# Design review: a minibinder for an Ecp2-like protein

The target is an Ecp2 effector protein-like domain-containing protein from Mycosphaerellaceae.

Target sequence: MHFTGAAVLGLLPALSLATPFPQNAGNSPGSNMCDASTFNNGKTYNIQQAPVSDCRALIASVDRQATFSLNHSWARPYTKNQCAFSVRVIAGSKPGLVGGADIVDLVTDSIKNFQESGKISCRGQYGQVVSAEGEVDCNALGGDRVRVEWILASSAYNPPN

Starting binder: QKQTEKQKEFSRRLRAFQKAVDEELASDEEETESARAARKRKRRKANAEFIKELEKAIFKKAQ

Predicted starting complex, target first:
Amino acid sequence: MHFTGAAVLGLLPALSLATPFPQNAGNSPGSNMCDASTFNNGKTYNIQQAPVSDCRALIASVDRQATFSLNHSWARPYTKNQCAFSVRVIAGSKPGLVGGADIVDLVTDSIKNFQESGKISCRGQYGQVVSAEGEVDCNALGGDRVRVEWILASSAYNPPN
Amino acid sequence: QKQTEKQKEFSRRLRAFQKAVDEELASDEEETESARAARKRKRRKANAEFIKELEKAIFKKAQ
């Protein structure tokens, strides 16, 4: 049901069809506006880390078909509990584009690359935490390309201008 | 205000195209990182070309 029909009539909650073969992990279906990104461990840059569980909840909340318009100011298309994803254009003159599928891929890969044990609450609880940042070329309006910077971090972290 | 109708149609048609690209480029094989990057680039380029043409179709203010 998730991928059935072009018909809009009779909207039903989608059901995914189970397949016996692996799906393309880390290359999510949906809006793909960006190439493969660079990845830097946010801890190296004192980027405040978020609980991995919150970042996984963020992934689950993403509308993978959505496309977001970007300018040179930081945008925060998704925040879930203590995890936030921030993104901006750093080079290019046209509004940039980032897709929900891009965001899922970036957050998923950040967790895979950089998760570590750390404090998940001010109450001293421990768990897996992560922060990350990177740069990537993405589509822009007019069929152009822009350079985009993104940050995965605690929702309390304010990305620098 | 009238731009909101065009923006909604743009989004609707872009979503439909993205579903078609997903179906066209579906794969049930595991990929190397290089192959994954190449497939992401192919999807990005397809979307870029569609967006360029969709902008012309919906937002032809200069004509």

All structures and binding effects here are computed predictions, not measurements.

Design 1. Leu14Phe enlarges a residue in the binder's first helix that rests against target Met33 and Thr67. The variant's predicted grip on the target loosens sharply. Phenylalanine keeps Met33 but loses Thr67, while binder Ile51 and Glu55 part from target Leu97 and Leu141. The rigid ring probably fits this spot less well than leucine. The starting binder remains the incumbent.

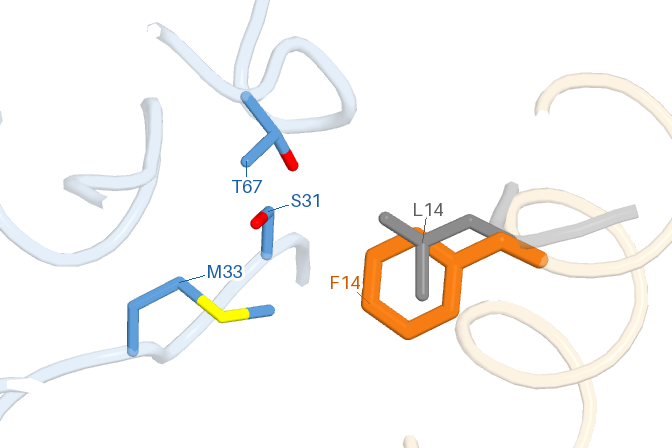
Leu14Phe beside target Ser31, Met33 and Thr67, with the old side chain gray, the new one orange and target residues blue. Only one of the repeated predictions is pictured each time, with dashes for its possible hydrogen bonds; the text follows the consensus of the predictions, so the two can differ.

Design 2. Lys42Arg changes a second-helix residue that has no lasting contact with the target. The binder's modelled hold is essentially unchanged. Arg42 also finds no partner, although neighboring Arg43 gains a hydrogen bond to target Asn27. Keeping the charge at a position outside the interface seems to matter little, and the incumbent stays.

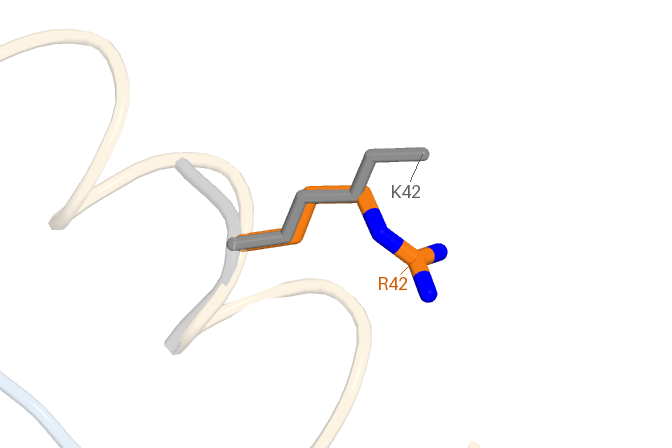
Lys42Arg, with no target residue near enough to draw.

Design 3. Asp28Leu puts a hydrophobic side chain in the loop between the binder's helices, where aspartate does not engage the target. The predicted consequence for complex formation is a large loss. Leu28 meets target Leu15, but binder Arg36 loses target Asn27 and binder Ile51 loses target Leu97. Aspartate may help shape the loop in a way that a new hydrophobic contact cannot make up for. The replacement is dropped.

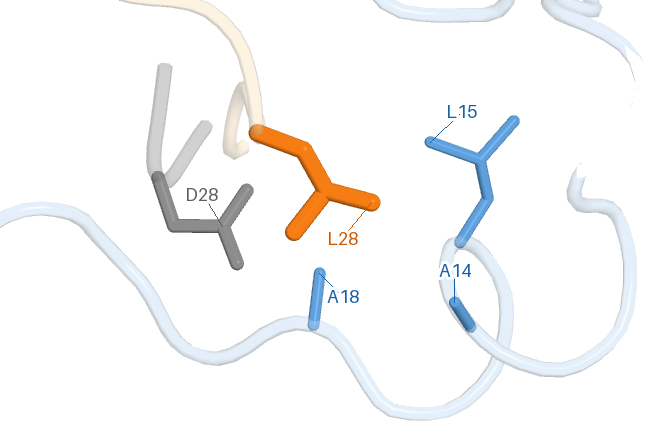
Asp28Leu near target Ala14, Leu15 and Ala18, with the old binder overlaid on the new pose.

Design 4. Leu14Ala and Asp22Met come together in the first helix. Leu14 touches target Met33 and Thr67, while Asp22 lies against target Pro29 and hydrogen-bonds to the backbone of target Gly30. When both are introduced, the computed complex is much weaker. Neither new residue holds a contact, and the binder shifts. Its Arg15 loses target Asp63 and Gln65 and its Gln18 loses a hydrogen bond to target Ser31, though its Lys52 reaches target Gly143. The first helix appears to have lost its footing, but the blame cannot be divided between the replacements. Neither is kept.

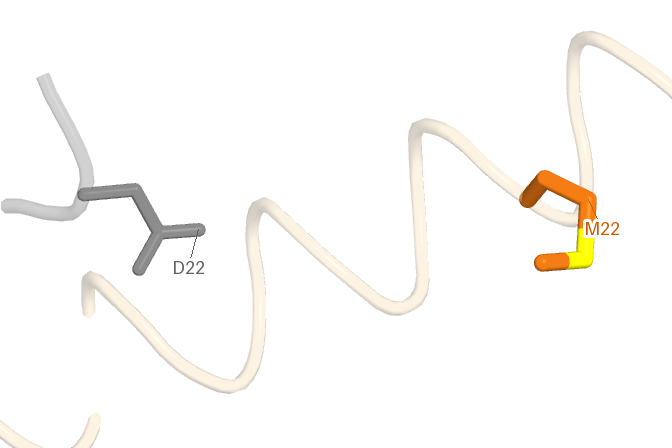
Asp22Met, with the old binder overlaid on the new pose and no target residue in range.

Design 5. Ser27Asn alters a binder loop residue with no stable target partner. It is expected to leave binding about as it is. The asparagine also stays free, and binder Arg43 picks up a hydrogen bond to the target's Asn27. One small polar residue apparently serves as well as another here, so the incumbent stands.

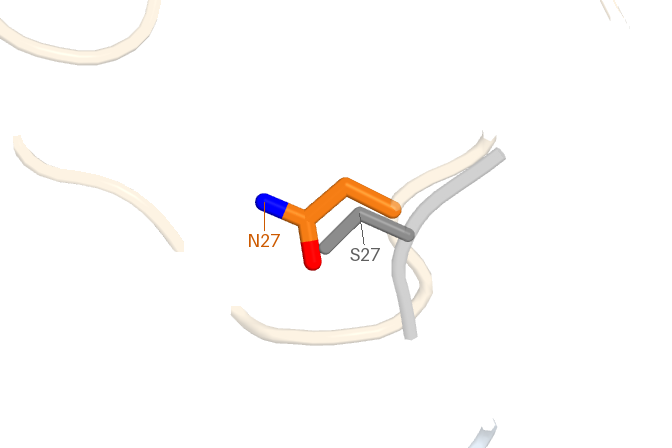
Ser27Asn, with the old binder overlaid on the new pose and no target residue nearby.

Design 6. Arg44His replaces a deeply engaged residue of the second helix. Arg44 lies against target Met33, Cys34, Asp35, Asn139 and Arg145, forming a salt bridge with Asp35 and hydrogen bonds with Asn139, despite the like charge of Arg145. The complex bearing histidine is predicted to be far looser than the incumbent's. No reliable binding arrangement emerges, so new contacts cannot be read. Shorter and mostly uncharged, histidine probably cannot reproduce arginine's network. Arg44 is retained.

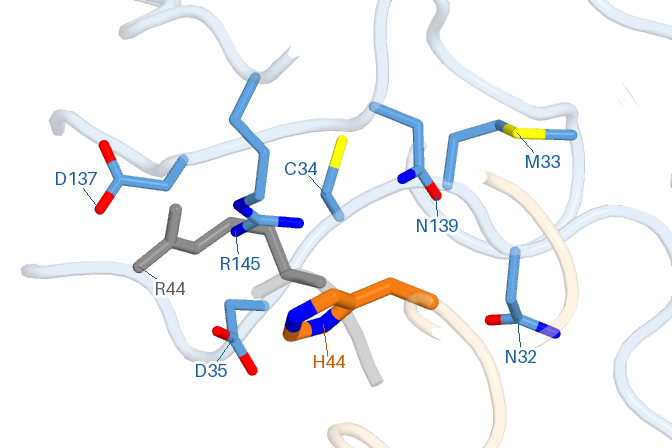
Arg44His among target Asn32, Met33, Cys34, Asp35, Asp137, Asn139 and Arg145.

Design 7. Lys40Ala trims a second-helix side chain that hydrogen-bonds to target Asn32 and forms salt bridges with Asp102 and Asp105 on a target helix. The variant's computed grip slackens greatly. Its placement on the target becomes uncertain. Alanine has neither the length nor the charge to serve this acidic patch, which suggests that the lysine is an anchor. The incumbent is unchanged.

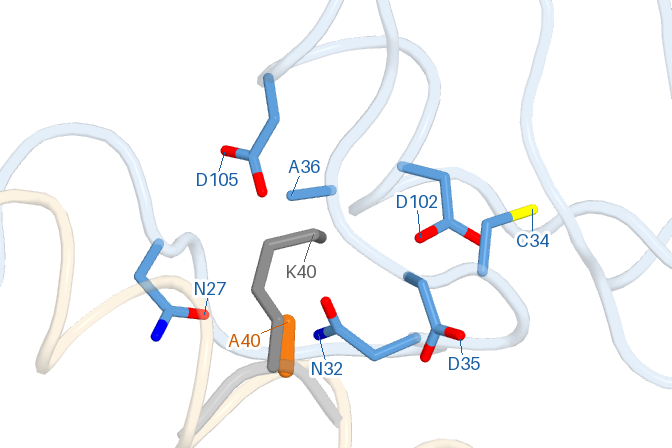
Lys40Ala overlaid on the earlier pose, near target Asn32, Asp35, Asp102 and Asp105.

Design 8. Lys40Gln puts a neutral polar residue in place of the same lysine, the partner of target Asn32, Asp102 and Asp105. The binder's predicted hold is weaker, though less drastically than with alanine. Gln40 hydrogen-bonds to Asp105, but the salt bridges are gone and the binder moves. Its Arg43 takes up a hydrogen bond to target Asn32, while its Arg44 loses a hydrogen bond and packing with target Asn139. Polarity seems to substitute only partly for positive charge, and lysine stays.

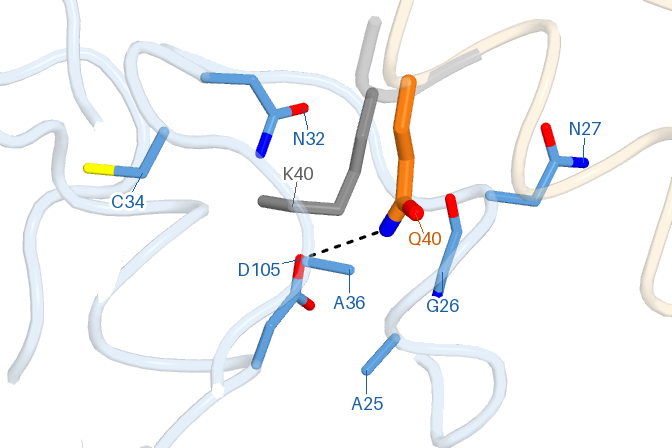
Lys40Gln near target Asn27, Asn32, Cys34, Ala36 and Asp105.

Design 9. Glu23Lys reverses a first-helix charge that has no regular target contact, and Lys52Met changes a second-helix residue lying against target Gly142. The pair makes no real difference to predicted complex formation. Lys23 stays free, Met52 covers target Gly142 and Gly143, and binder Arg36 slips off target Asn27. Position 52 may need only a long side chain to lie along these glycines, though opposing effects of the two replacements could be cancelling. Neither is carried forward.

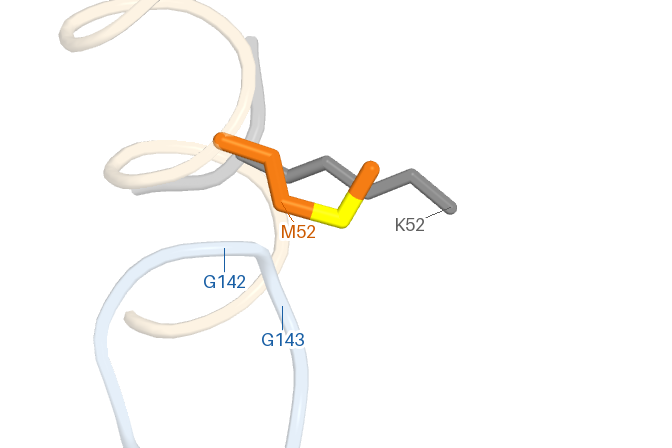
Lys52Met beside target Gly142 and Gly143.

Design 10. Glu31Gln removes the charge from a binder loop residue that only grazes target Asn24 and Asn27. With it, the modelled complex is weaker. Gln31 keeps no contact, and binder Gln18 loses its hydrogen bond to target Thr67. Binder Arg36 and Ile51 also leave target Asn27 and Leu97. Such faint original contacts hardly explain the result, so the glutamate may act indirectly, perhaps by steadying the start of the lysine- and arginine-rich second helix. The incumbent remains.

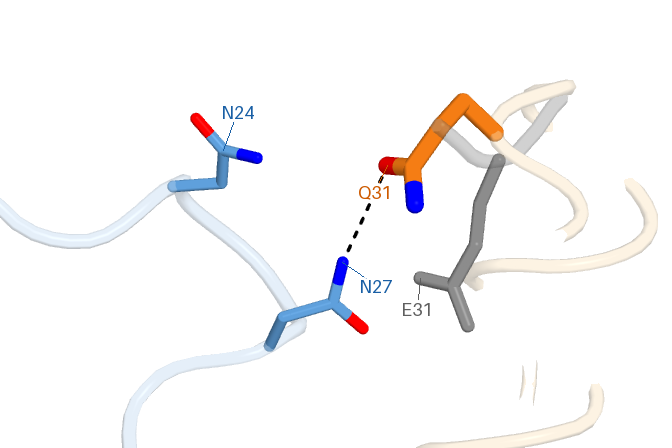
Glu31Gln next to target Asn24 and Asn27.

Design 11. Arg15Tyr and Glu31Tyr introduce aromatic rings in the first helix and the loop. Arg15 forms a salt bridge with target Asp63 and touches target Gln65, while Glu31 brushes target Asn24 and Asn27. Together they are expected to weaken binding. Tyr15 keeps only Gln65, and Tyr31 has no partner. Binder Lys40 and Arg44 gain target Ala36 and Cys138, but binder Leu14, Arg36 and Ile51 lose target Thr67, Asn27 and Leu97, respectively. The missing salt bridge is a plausible cause, yet replacing Glu31 alone was also unfavorable, so Arg15Tyr cannot be singled out. Both are set aside.

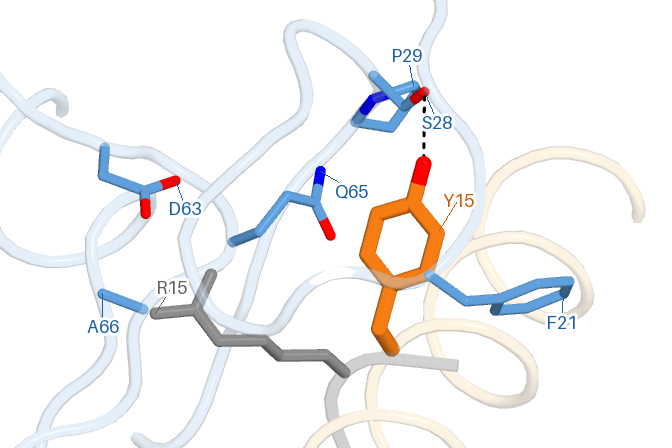
Arg15Tyr near target Phe21, Ser28, Pro29, Asp63, Gln65 and Ala66.

Design 12. Arg44Asp reverses the charge of the binder residue that pairs with target Asp35, hydrogen-bonds to target Asn139 and sits close to target Arg145. The resulting complex is predicted to be much looser than the incumbent's. The binder has no dependable placement. Although an acid might seem to suit Arg145, it would face Asp35 and offer little reach. Together with the histidine result, this points to a need for a long, positive hydrogen-bond donor. Arginine stays.

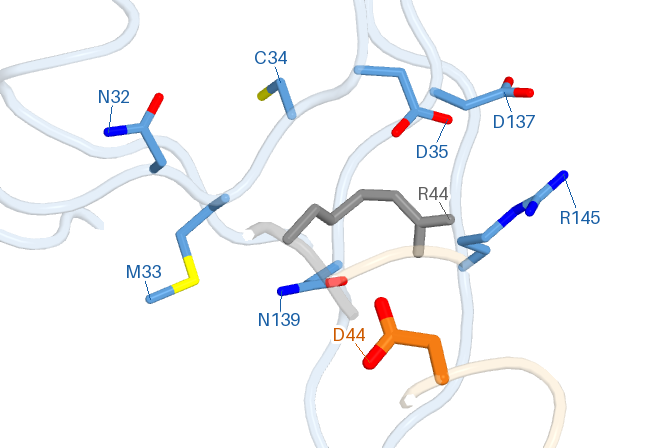
Arg44Asp overlaid on the earlier pose, near target Met33, Asp35, Asp137, Asn139 and Arg145.

Design 13. Asp28Glu lengthens a binder loop residue that makes no sustained target contact, preserving its charge. The variant's modelled grip loosens, though less than with leucine. Glu28 remains unpaired, while target Asn27 gains a hydrogen bond from binder Arg43 and loses contact with binder Arg36. Contacts offer no clear explanation. Both replacements here are consistent with aspartate's short polar side chain setting the loop's shape, and it is retained.

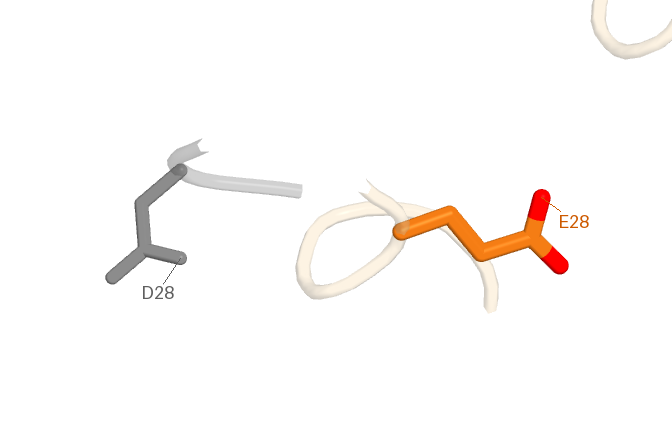
Asp28Glu, with the old binder overlaid on the new pose and no target residue within range.

Design 14. Ala26Pro changes the binder loop just after the first helix, where alanine has no persistent target contact. The binder's predicted hold is stronger. Proline makes no contact either, but the binder settles differently and its Gln18 gives up hydrogen bonds to target Ser31 and Thr67. The contacts do not account for the gain. Proline restricts the backbone and may stiffen the loop in a useful shape. This design becomes the incumbent.

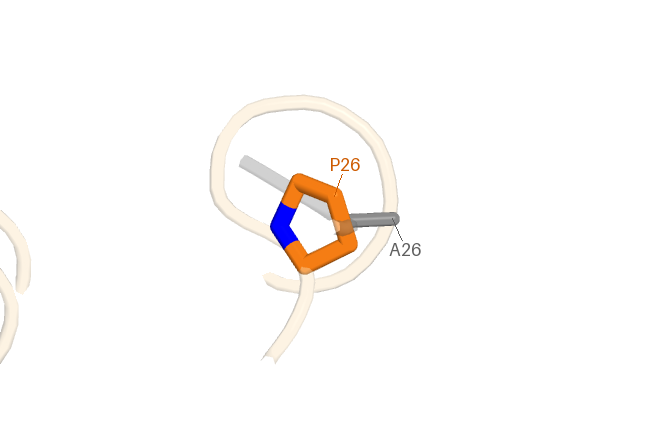
Ala26Pro, with no target residue close enough to show.

Design 15. Glu55Ala, made on the Pro26 incumbent, shortens a second-helix residue that lies against target Leu141 and hydrogen-bonds to the backbone of target Gly142. The computed effect on complex formation is a loss. Alanine reaches neither residue, and the binder shifts. Glutamate probably secures this end of the helix, using its carbon chain for packing and its carboxylate for the backbone bond. The incumbent keeps Glu55.

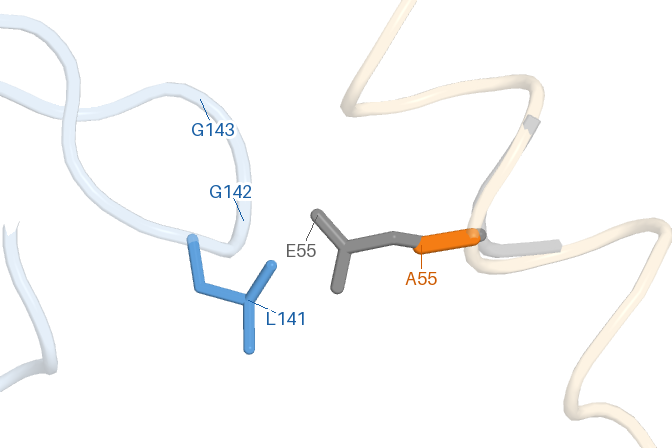
Glu55Ala beside target Leu141, Gly142 and Gly143.

Design 16. Ala20Val and Ser27Lys are added to the Pro26 incumbent. Ala20, in the first helix, has no steady partner, while binder Ser27 in the loop now touches the target's Asn27. When both are introduced, the predicted complex is tighter. Val20 stays clear of the target, and Lys27 only skims target Asn24 and Asn27. The binder repositions, bringing its Phe10 against target Leu141 and its Lys40 against target Asp35. The benefit may come from this reseating, but neither replacement was tried alone. Both are kept.

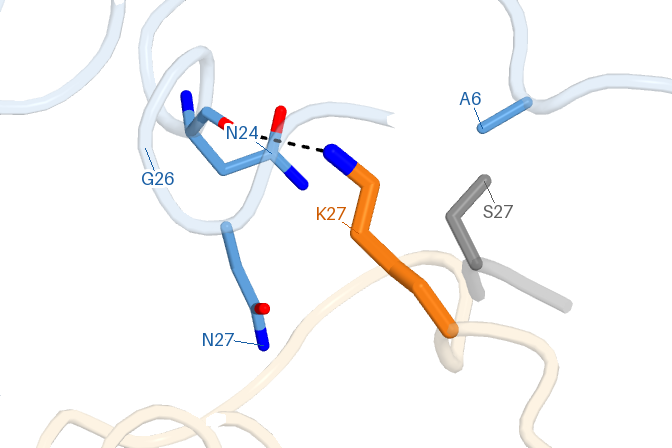
Ser27Lys near target Ala6, Asn24, Gly26 and Asn27.

The best design overall is Design 16, carrying Ala20Val, Ala26Pro and Ser27Lys. It is predicted to bind far better than the starting binder, with a confidently modelled interface.

Final binder: QKQTEKQKEFSRRLRAFQKVVDEELPKDEEETESARAARKRKRRKANAEFIKELEKAIFKKAQ

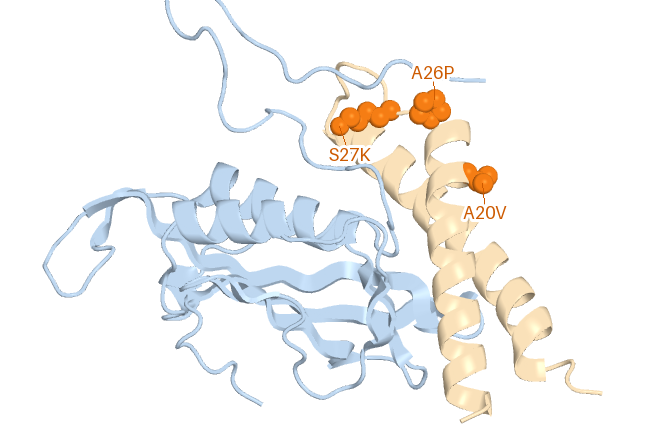
The whole final complex, with the target pale blue, the binder pale orange and side chains that differ from the start as orange spheres.

The predictions favor long, positive side chains at two anchors on the binder's second helix: Lys40 for target Asn32, Asp102 and Asp105, and Arg44 for target Asp35 and Asn139. They also favor leucine at binder position 14, against target Met33 and Thr67, and glutamate at 55, against target Leu141 and Gly142.

Other final contacts were not tested individually. Binder Phe10 and Ile51 supply hydrophobic packing at target Leu141, Met33 and Leu97, and binder Arg15 pairs with target Asp63. Binder Gln18, Asp22, Arg36, Arg39, Arg43 and Asn47 line the target loop from Gly26 to Met33, several of them hydrogen-bonding to its backbone.

The predictions argue against shortening, neutralizing or reversing the anchors, putting phenylalanine at binder position 14, or replacing binder Asp28 and Glu31 merely because they hardly engage the target. They favor Pro26, together with the Val20 and Lys27 pair, which suggests keeping the interface side chains and seeking gains in and near the connecting loop that may position them.